Tuning a minibinder against a Williamsia limnetica helix-turn-helix protein

The target, a helix-turn-helix protein from Williamsia limnetica, or possibly one domain of it: MRGFDREALTAARERKQWSPARLAREAQIGLSTIRSWEAGTRAPEPDNLAKVAGVLGVSMDALISPRPGGPTLADRRILVGLTQPQLGLRTGLSTTSIGALERAEIRLTEERARRIAEALQLTVAEVNDAYRAARQRADDVP

The starting design, a 74-residue minibinder: SEAKDRIAADFFDSVESAIASGKSGDELLDLFDKKYADRVREVLRNPSLVSAEEIAAFQKRADALFDRILRLQQ

Co-folded model of the target and the binder:
Amino acid sequence: MRGFDREALTAARERKQWSPARLAREAQIGLSTIRSWEAGTRAPEPDNLAKVAGVLGVSMDALISPRPGGPTLADRRILVGLTQPQLGLRTGLSTTSIGALERAEIRLTEERARRIAEALQLTVAEVNDAYRAARQRADDVP
Amino acid sequence: SEAKDRIAADFFDSVESAIASGKSGDELLDLFDKKYADRVREVLRNPSLVSAEEIAAFQKRADALFDRILRLQQ
């Protein structure tokens, strides 16, 4: 996932004076997985990172770098700690629909915006802004 | 478990029938979303009757259908 800050994860763990093994046990995440995240060889899924943030007592935004120009829909979903399939279940939208919306490849209809806003506890305006942020970035790619 | 299997089949049959009848564009995507949401609501009403694996299989199959719809719209 975009924006994962592995050094912030290590710092948060070290402030609690926990080993990687203790973090793994407390979060019920494999030790090799924790090591891979801190080494930068694998990025976490949002739901697993949320478990780790929870046991460390930090918010998700402490572990995820802010996107210049404001968050996209993917950023908003990640900050809540949801995978695309999980957001799909909450919104009643298919996983492919969620992905296509996050890439601004299909229209963000009024109904889709309302379902996403409810699931992410955002306003419809915030959802529209996040959708437009992804659309602007796609338009700017050479 | 037979009732939940029938509900899943009703979703796929409904969407396939709409495609076969010539529905397209936003009308077809809106129908898909509505039927998909109905199925999800039913699954969540009875969560002890549906395994995580069954939910994932449904999502994967529904995703394939949605992708097919998008390709047909081109």

The site centres on the target loop Gly92, Leu93 and Ser94, flanked by helices carrying Pro85 and Leu89 on one side and Thr95, Thr96 and Ser97 on the other. From the binder's helix 2, Phe32, Tyr36 and Ala37 cover the loop, Val40 meets target Leu89, and Asp33 forms a salt bridge with target Arg112. From helix 3, Ile55 and Gln59 also meet Leu89, Asp63 hydrogen-bonds to Thr95 and Thr96, and Phe66 rests against target Thr96, Ser97 and Ile106.

All structures here are computer models, and all binding effects are predicted from them rather than measured. Each variant mutates the best binder so far, the incumbent, and is compared with it.

What happens with Arg39Ala, in helix 2?

Result: The mutation is predicted to be beneficial, and the variant becomes the incumbent. Neither arginine nor alanine keeps a steady contact with the target, and binder Phe66 loses its contact with target Ile106. The contacts do not explain the gain, though alanine's preference for helices may contribute.

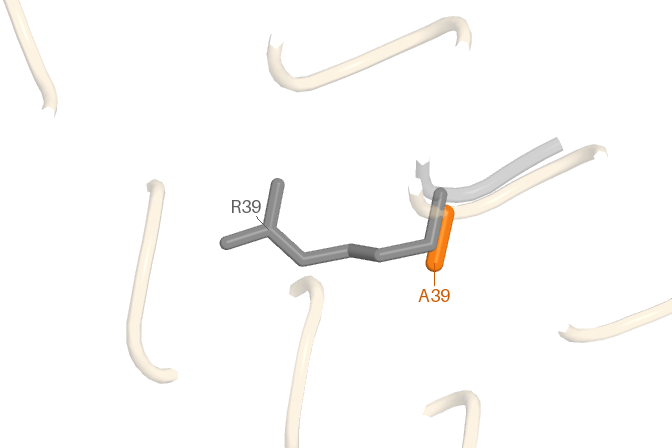
Arg39Ala, with no target residue near enough to draw; close-ups show the old side chain in gray, the new in orange and target residues in blue. Only one of the repeated predictions is pictured each time, with dashes for its possible hydrogen bonds; the text follows the consensus of the predictions, so the two can differ.

How does Asp33Thr in helix 2 fare together with Leu70Asn in helix 3?

Result: The pair is expected to reduce affinity greatly and is dropped. The variant cannot be placed reliably on the target. Threonine lacks the charge that pairs Asp33 with target Arg112, while Leu70 only grazes target Ile106. Position 33 is thus the likelier cause, although the mutations are not separated here.

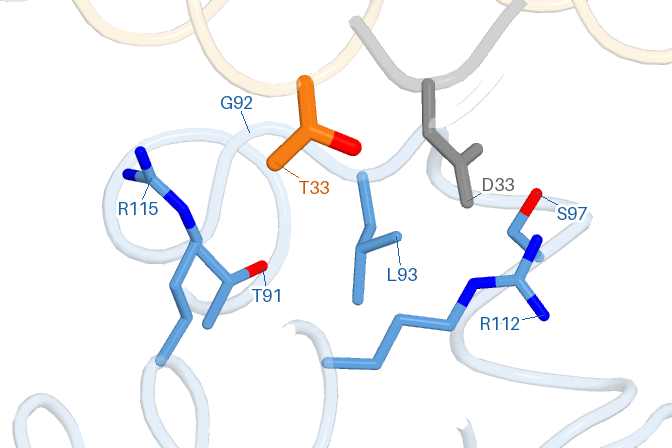
Asp33Thr, with target Leu93, Ser97, Arg112 and Arg115.

What about Phe32Ile in helix 2 with Asp63Asn in helix 3?

Result: The combination is predicted to be neutral, so the incumbent stays. Ile32 gives up the contact with target Ser94, while binder Phe66 gains Ser94 and loses Ser97. Asn63 still hydrogen-bonds to the backbone of target Thr95 and Thr96, suggesting that a short polar side chain can serve here without a charge.

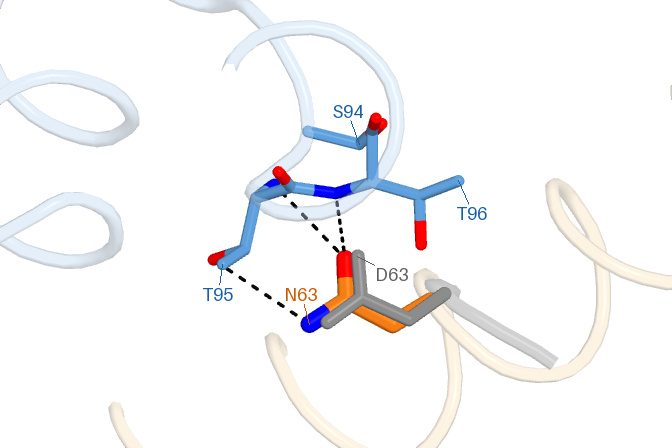
Asp63Asn, with target Ser94, Thr95 and Thr96.

What if both aspartates become glutamine, as Asp33Gln and Asp63Gln?

Result: This variant is predicted to bind far more weakly and is set aside. No dependable binding arrangement emerges. Glutamine removes the charge facing target Arg112 and lengthens the side chain that fits against target Thr95 and Thr96. Either change, or both, could be responsible.

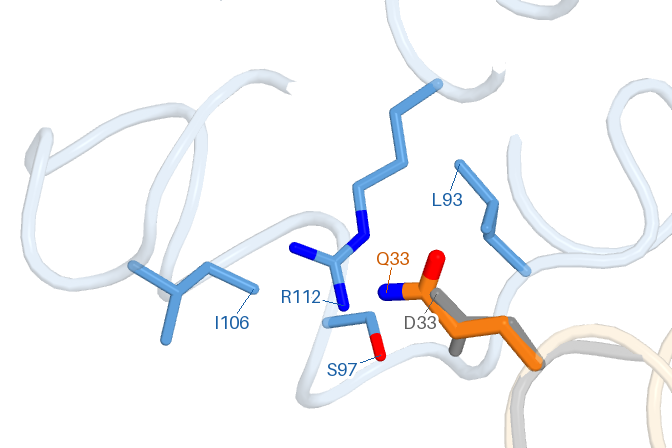
Asp33Gln, with the variant laid onto the earlier design's pose beside target Leu93, Ser97, Ile106 and Arg112.

What does Leu29Trp do in helix 2?

Result: It is predicted to be deleterious, and Leu29 stays. Tryptophan, like leucine, only brushes target Arg112. Binder Phe66 regains target Ile106, but Asp63 stops packing against target Thr95, so the extra bulk may shift the interface unfavorably.

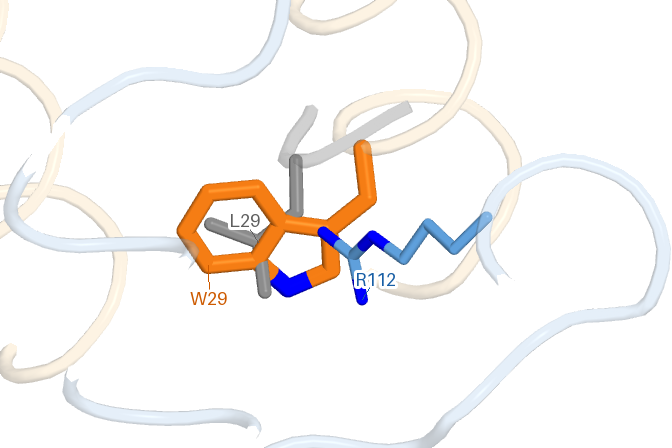
Leu29Trp, with target Arg112.

How does the binder respond to Tyr36Ile, also in helix 2?

Result: Affinity is expected to fall sharply, and the incumbent stands. Tyr36 lies across target Gly92, Leu93 and Ser94, whereas the variant's placement is uncertain. Glycine leaves a loop's backbone exposed, and a flat ring probably covers that surface better than a branched side chain can.

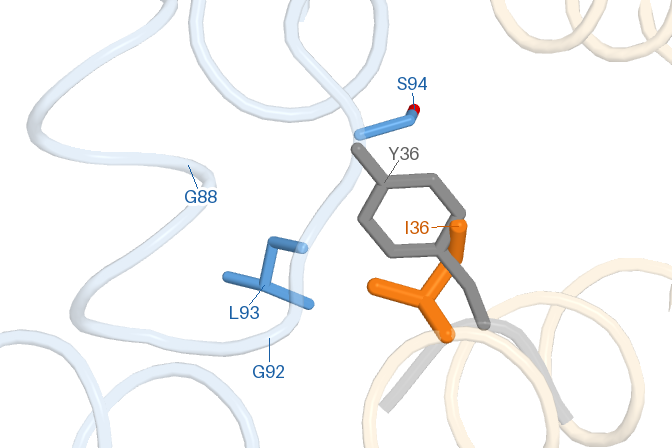
Tyr36Ile, with the variant laid onto the earlier design's pose beside target Gly92, Leu93 and Ser94.

And Asp33Met on its own?

Result: Much weaker binding is predicted, so Asp33 is retained. Aspartate touches target Leu93 and pairs with Arg112, and with methionine the model finds no convincing fit. This single mutation isolates position 33 and suggests that a hydrophobic side chain cannot stand in for its negative charge.

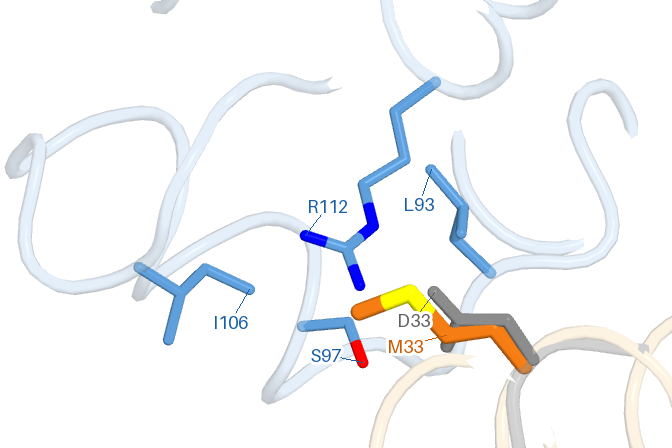
Asp33Met, with target Leu93, Ser97, Ile106 and Arg112.

What comes of Asp26Glu, at the start of helix 2?

Result: Predicted affinity is about the same, and the mutation is not adopted. Asp26 forms a salt bridge with target Arg107. The longer glutamate leans on Arg107 and pairs with target Arg112 instead, apparently an even trade.

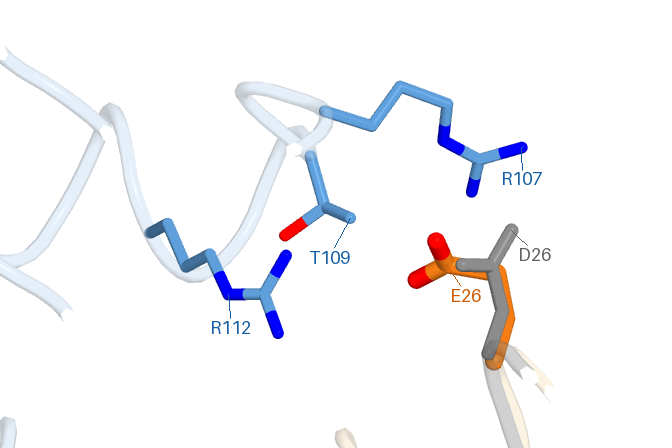
Asp26Glu, with target Arg107, Thr109 and Arg112.

What about Leu44Tyr, near the other end of that helix?

Result: The variant is predicted to bind far more tightly and becomes the incumbent, carrying Arg39Ala with it. Tyrosine only skims target Leu89, as leucine does. Nearby, however, binder Val40 gains contact with target Gly92, and binder Arg45 hydrogen-bonds to the backbone of target Leu89 and Arg90. The benefit seems indirect, perhaps from a change in how the helix sits.

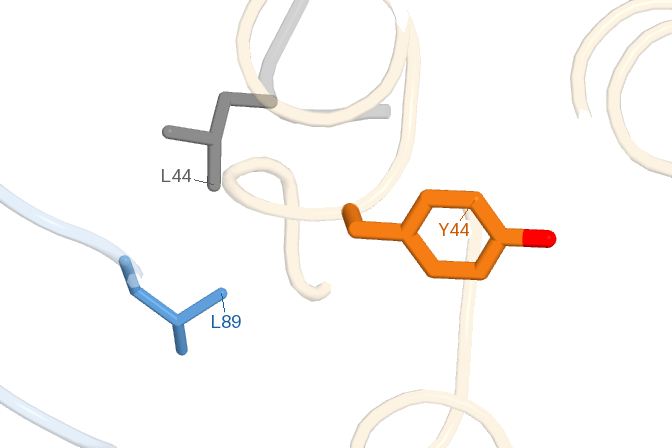
Leu44Tyr, with the old binder laid onto the new pose beside target Leu89.

How does Tyr36Lys fare?

Result: It is predicted to be strongly deleterious and is discarded. The ring that covers target Gly92 to Ser94 is gone, and no trustworthy pose is found. Flexible, charged lysine, like isoleucine, presumably lacks the broad face that suits this loop.

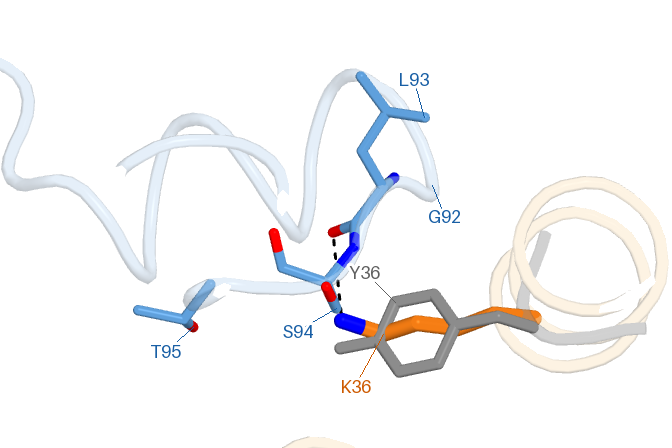
Tyr36Lys, with target Gly92, Leu93, Ser94 and Thr95.

What happens when Gly25Ile, in the loop before helix 2, accompanies Leu29Trp?

Result: Together they are expected to reduce affinity greatly, and neither is kept. Position 25 has no lasting target contact either way, and Trp29 again only brushes target Arg112. Binder Phe66 gains target Ala100, but Gln59 loses Leu89, and Asp63 loses its packing and backbone hydrogen bond with Thr95. Tryptophan alone also disturbs the Thr95 contact, and replacing a loop glycine may add strain.

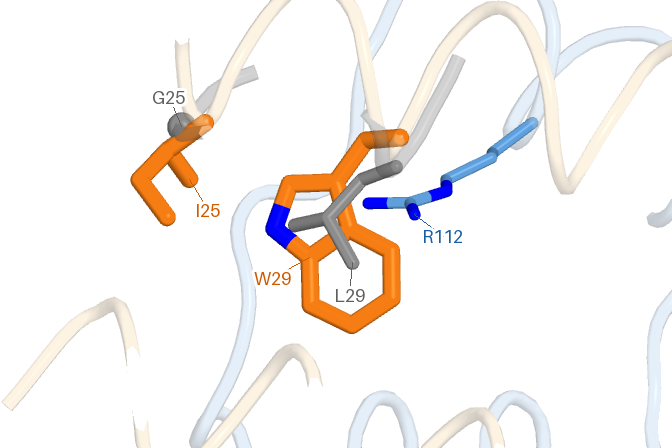
Leu29Trp and Gly25Ile, with target Arg112.

What do Asp63Leu and Leu70His do in helix 3?

Result: The variant is predicted to bind much more weakly, leaving the incumbent in place. Its position on the target is unresolved. A leucine side chain cannot make Asp63's hydrogen bonds to target Thr95 and Thr96, which is a plausible cause, but histidine at the fringe near target Ile106 may contribute.

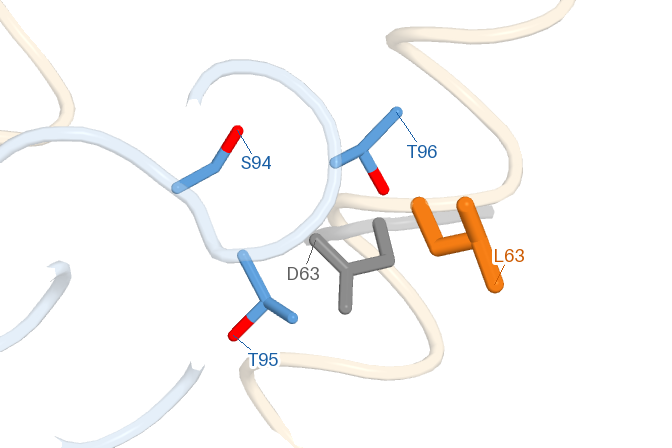
Asp63Leu, with target Ser94, Thr95 and Thr96.

What is the effect of Arg45Tyr, in helix 2?

Result: It is expected to reduce affinity, so Arg45 remains. Tyrosine rests against target Leu89 in place of arginine's hydrogen bonds to the Leu89 and Arg90 backbone, and binder Val40 loses target Gly92. Carbonyl oxygens near the end of a helix are often available for bonding, which probably makes arginine the better partner.

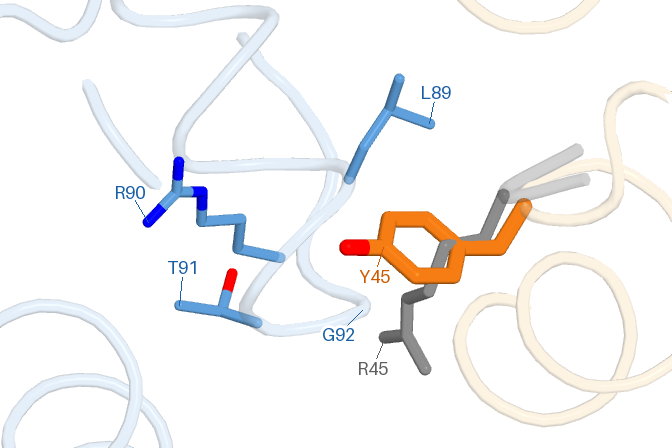
Arg45Tyr, with target Leu89, Arg90, Thr91 and Gly92.

How about Ile55Gln, in helix 3?

Result: The mutation is predicted to be neutral and is not carried forward. Glutamine lies against target Leu89 as isoleucine does, although binder Val40 loses target Gly92. This position does not appear to need a strictly hydrophobic residue.

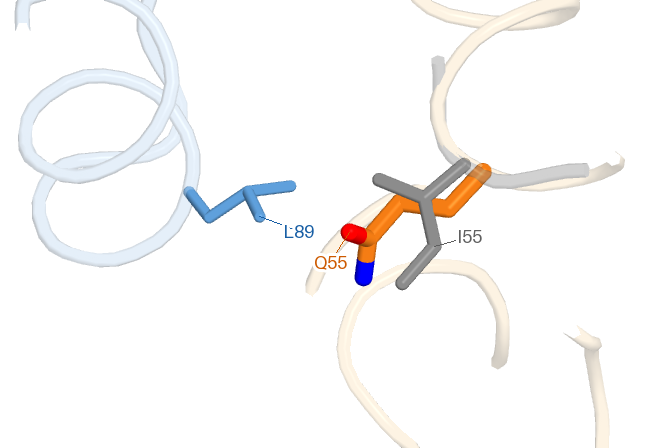
Ile55Gln, with target Leu89.

What follows from Phe32Thr with Tyr36Thr?

Result: A large loss of affinity is predicted, and the incumbent holds. Both rings over the target's Gly92 to Ser94 loop are removed, and the variant has no reliable placement. The other mutations at position 36 suggest that losing tyrosine could be enough, though Thr32's share is unknown.

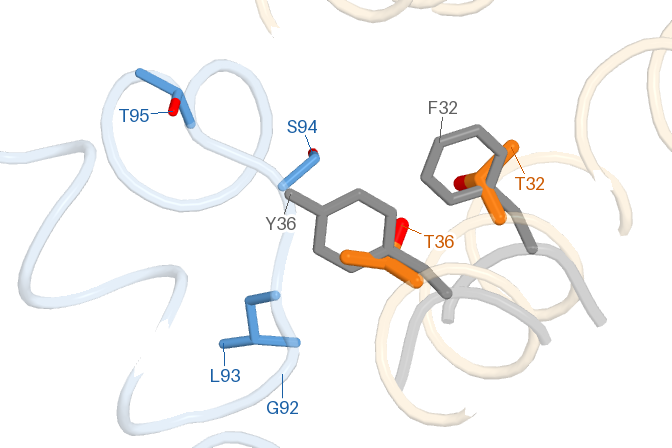
Tyr36Thr and Phe32Thr, with target Gly92, Leu93, Ser94 and Thr95.

What if Asp33Glu is combined with Arg45Glu?

Result: The pair is predicted to be strongly deleterious and is dropped. Glu33 keeps the salt bridge to target Arg112, adds one to Arg115 and lies against Leu93 and Arg112. Glu45, however, loses the hydrogen bonds to the target backbone and makes no steady contact. That points to position 45, consistent with Arg45Tyr, but does not show that Glu33 is harmless.

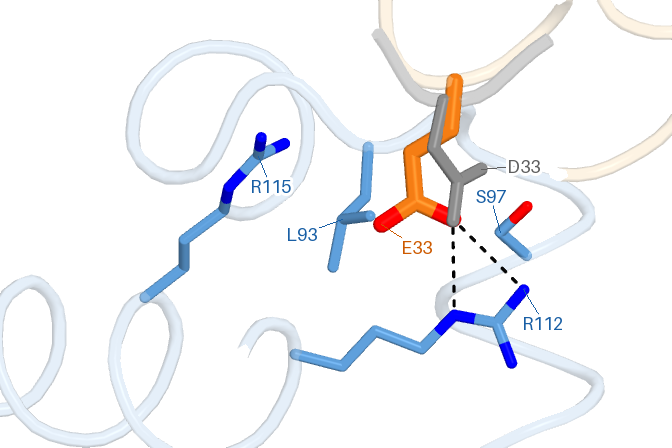
Asp33Glu, with target Leu93, Ser97, Arg112 and Arg115.

How does Phe32Ala in helix 2 fare with Asp67Asn in helix 3?

Result: The pair is expected to enhance affinity, and both mutations join the incumbent. Ala32 gives up target Ser94, while Asn67, like aspartate, only grazes target Thr96. Elsewhere, binder Leu29 meets target Ile106, binder Asp30 pairs with target Arg112, and Asp63 trades packing against Thr96 for a hydrogen bond from its own backbone. The binder may settle differently, but neither mutation can be credited alone.

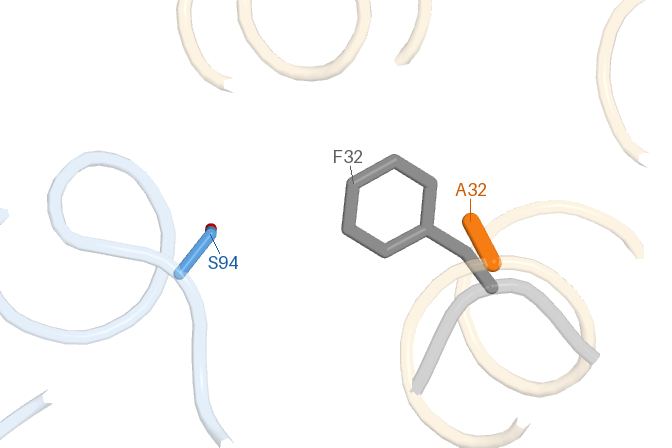
Phe32Ala, with target Ser94.

What does Tyr44Phe do?

Result: Little change in affinity is predicted, and Tyr44 stays. Both rings make only glancing contact with target Leu89, so the tyrosine hydroxyl seems unnecessary for the earlier gain over leucine.

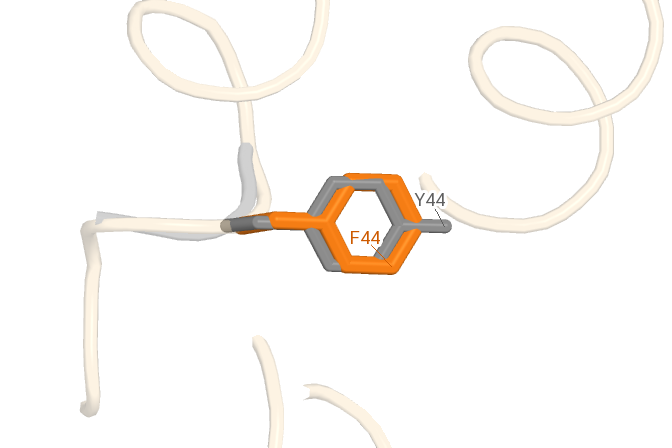
Tyr44Phe, with no target residue near enough to draw.

The best design overall carries Phe32Ala, Arg39Ala, Leu44Tyr and Asp67Asn, and is predicted to bind far more tightly than the starting design, with a confidently modelled interface.

Its sequence: SEAKDRIAADFFDSVESAIASGKSGDELLDLADKKYADAVREVYRNPSLVSAEEIAAFQKRADALFNRILRLQQ

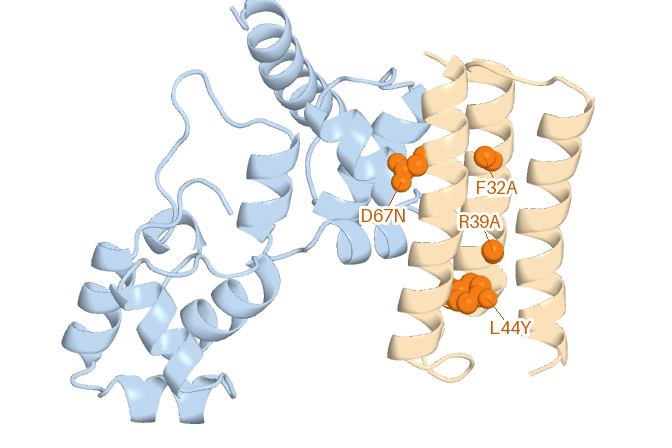
The whole final complex, with the target in pale blue, the binder in pale orange and side chains that differ from the start as orange spheres.

Against this target, the predictions favor an interface built on binder positions 33, 36, 45 and 63. They favor aspartate at 33, facing target Arg112, and tyrosine at 36, covering the Gly92 to Ser94 loop. At 45 they favor arginine, which donates hydrogen bonds to the backbone of target Leu89 and Arg90. At 63 they favor a short polar side chain against target Thr95 and Thr96, either aspartate or, judging from one paired variant, asparagine. In support, binder Asp26 and Asp30 pair with target arginines, while Val40, Ile55 and Gln59 gather around target Leu89.

The predicted gains come from around this core, at side chains that end up with little or no target contact: an aromatic ring at 44, alanine at 39, and Ala32 together with Asn67. The predictions disfavor removing the charge at 33 or the ring at 36, replacing Arg45, and placing tryptophan at 29. Glutamine or leucine at 63 and isoleucine at 25 also look risky, though each is seen only alongside another mutation.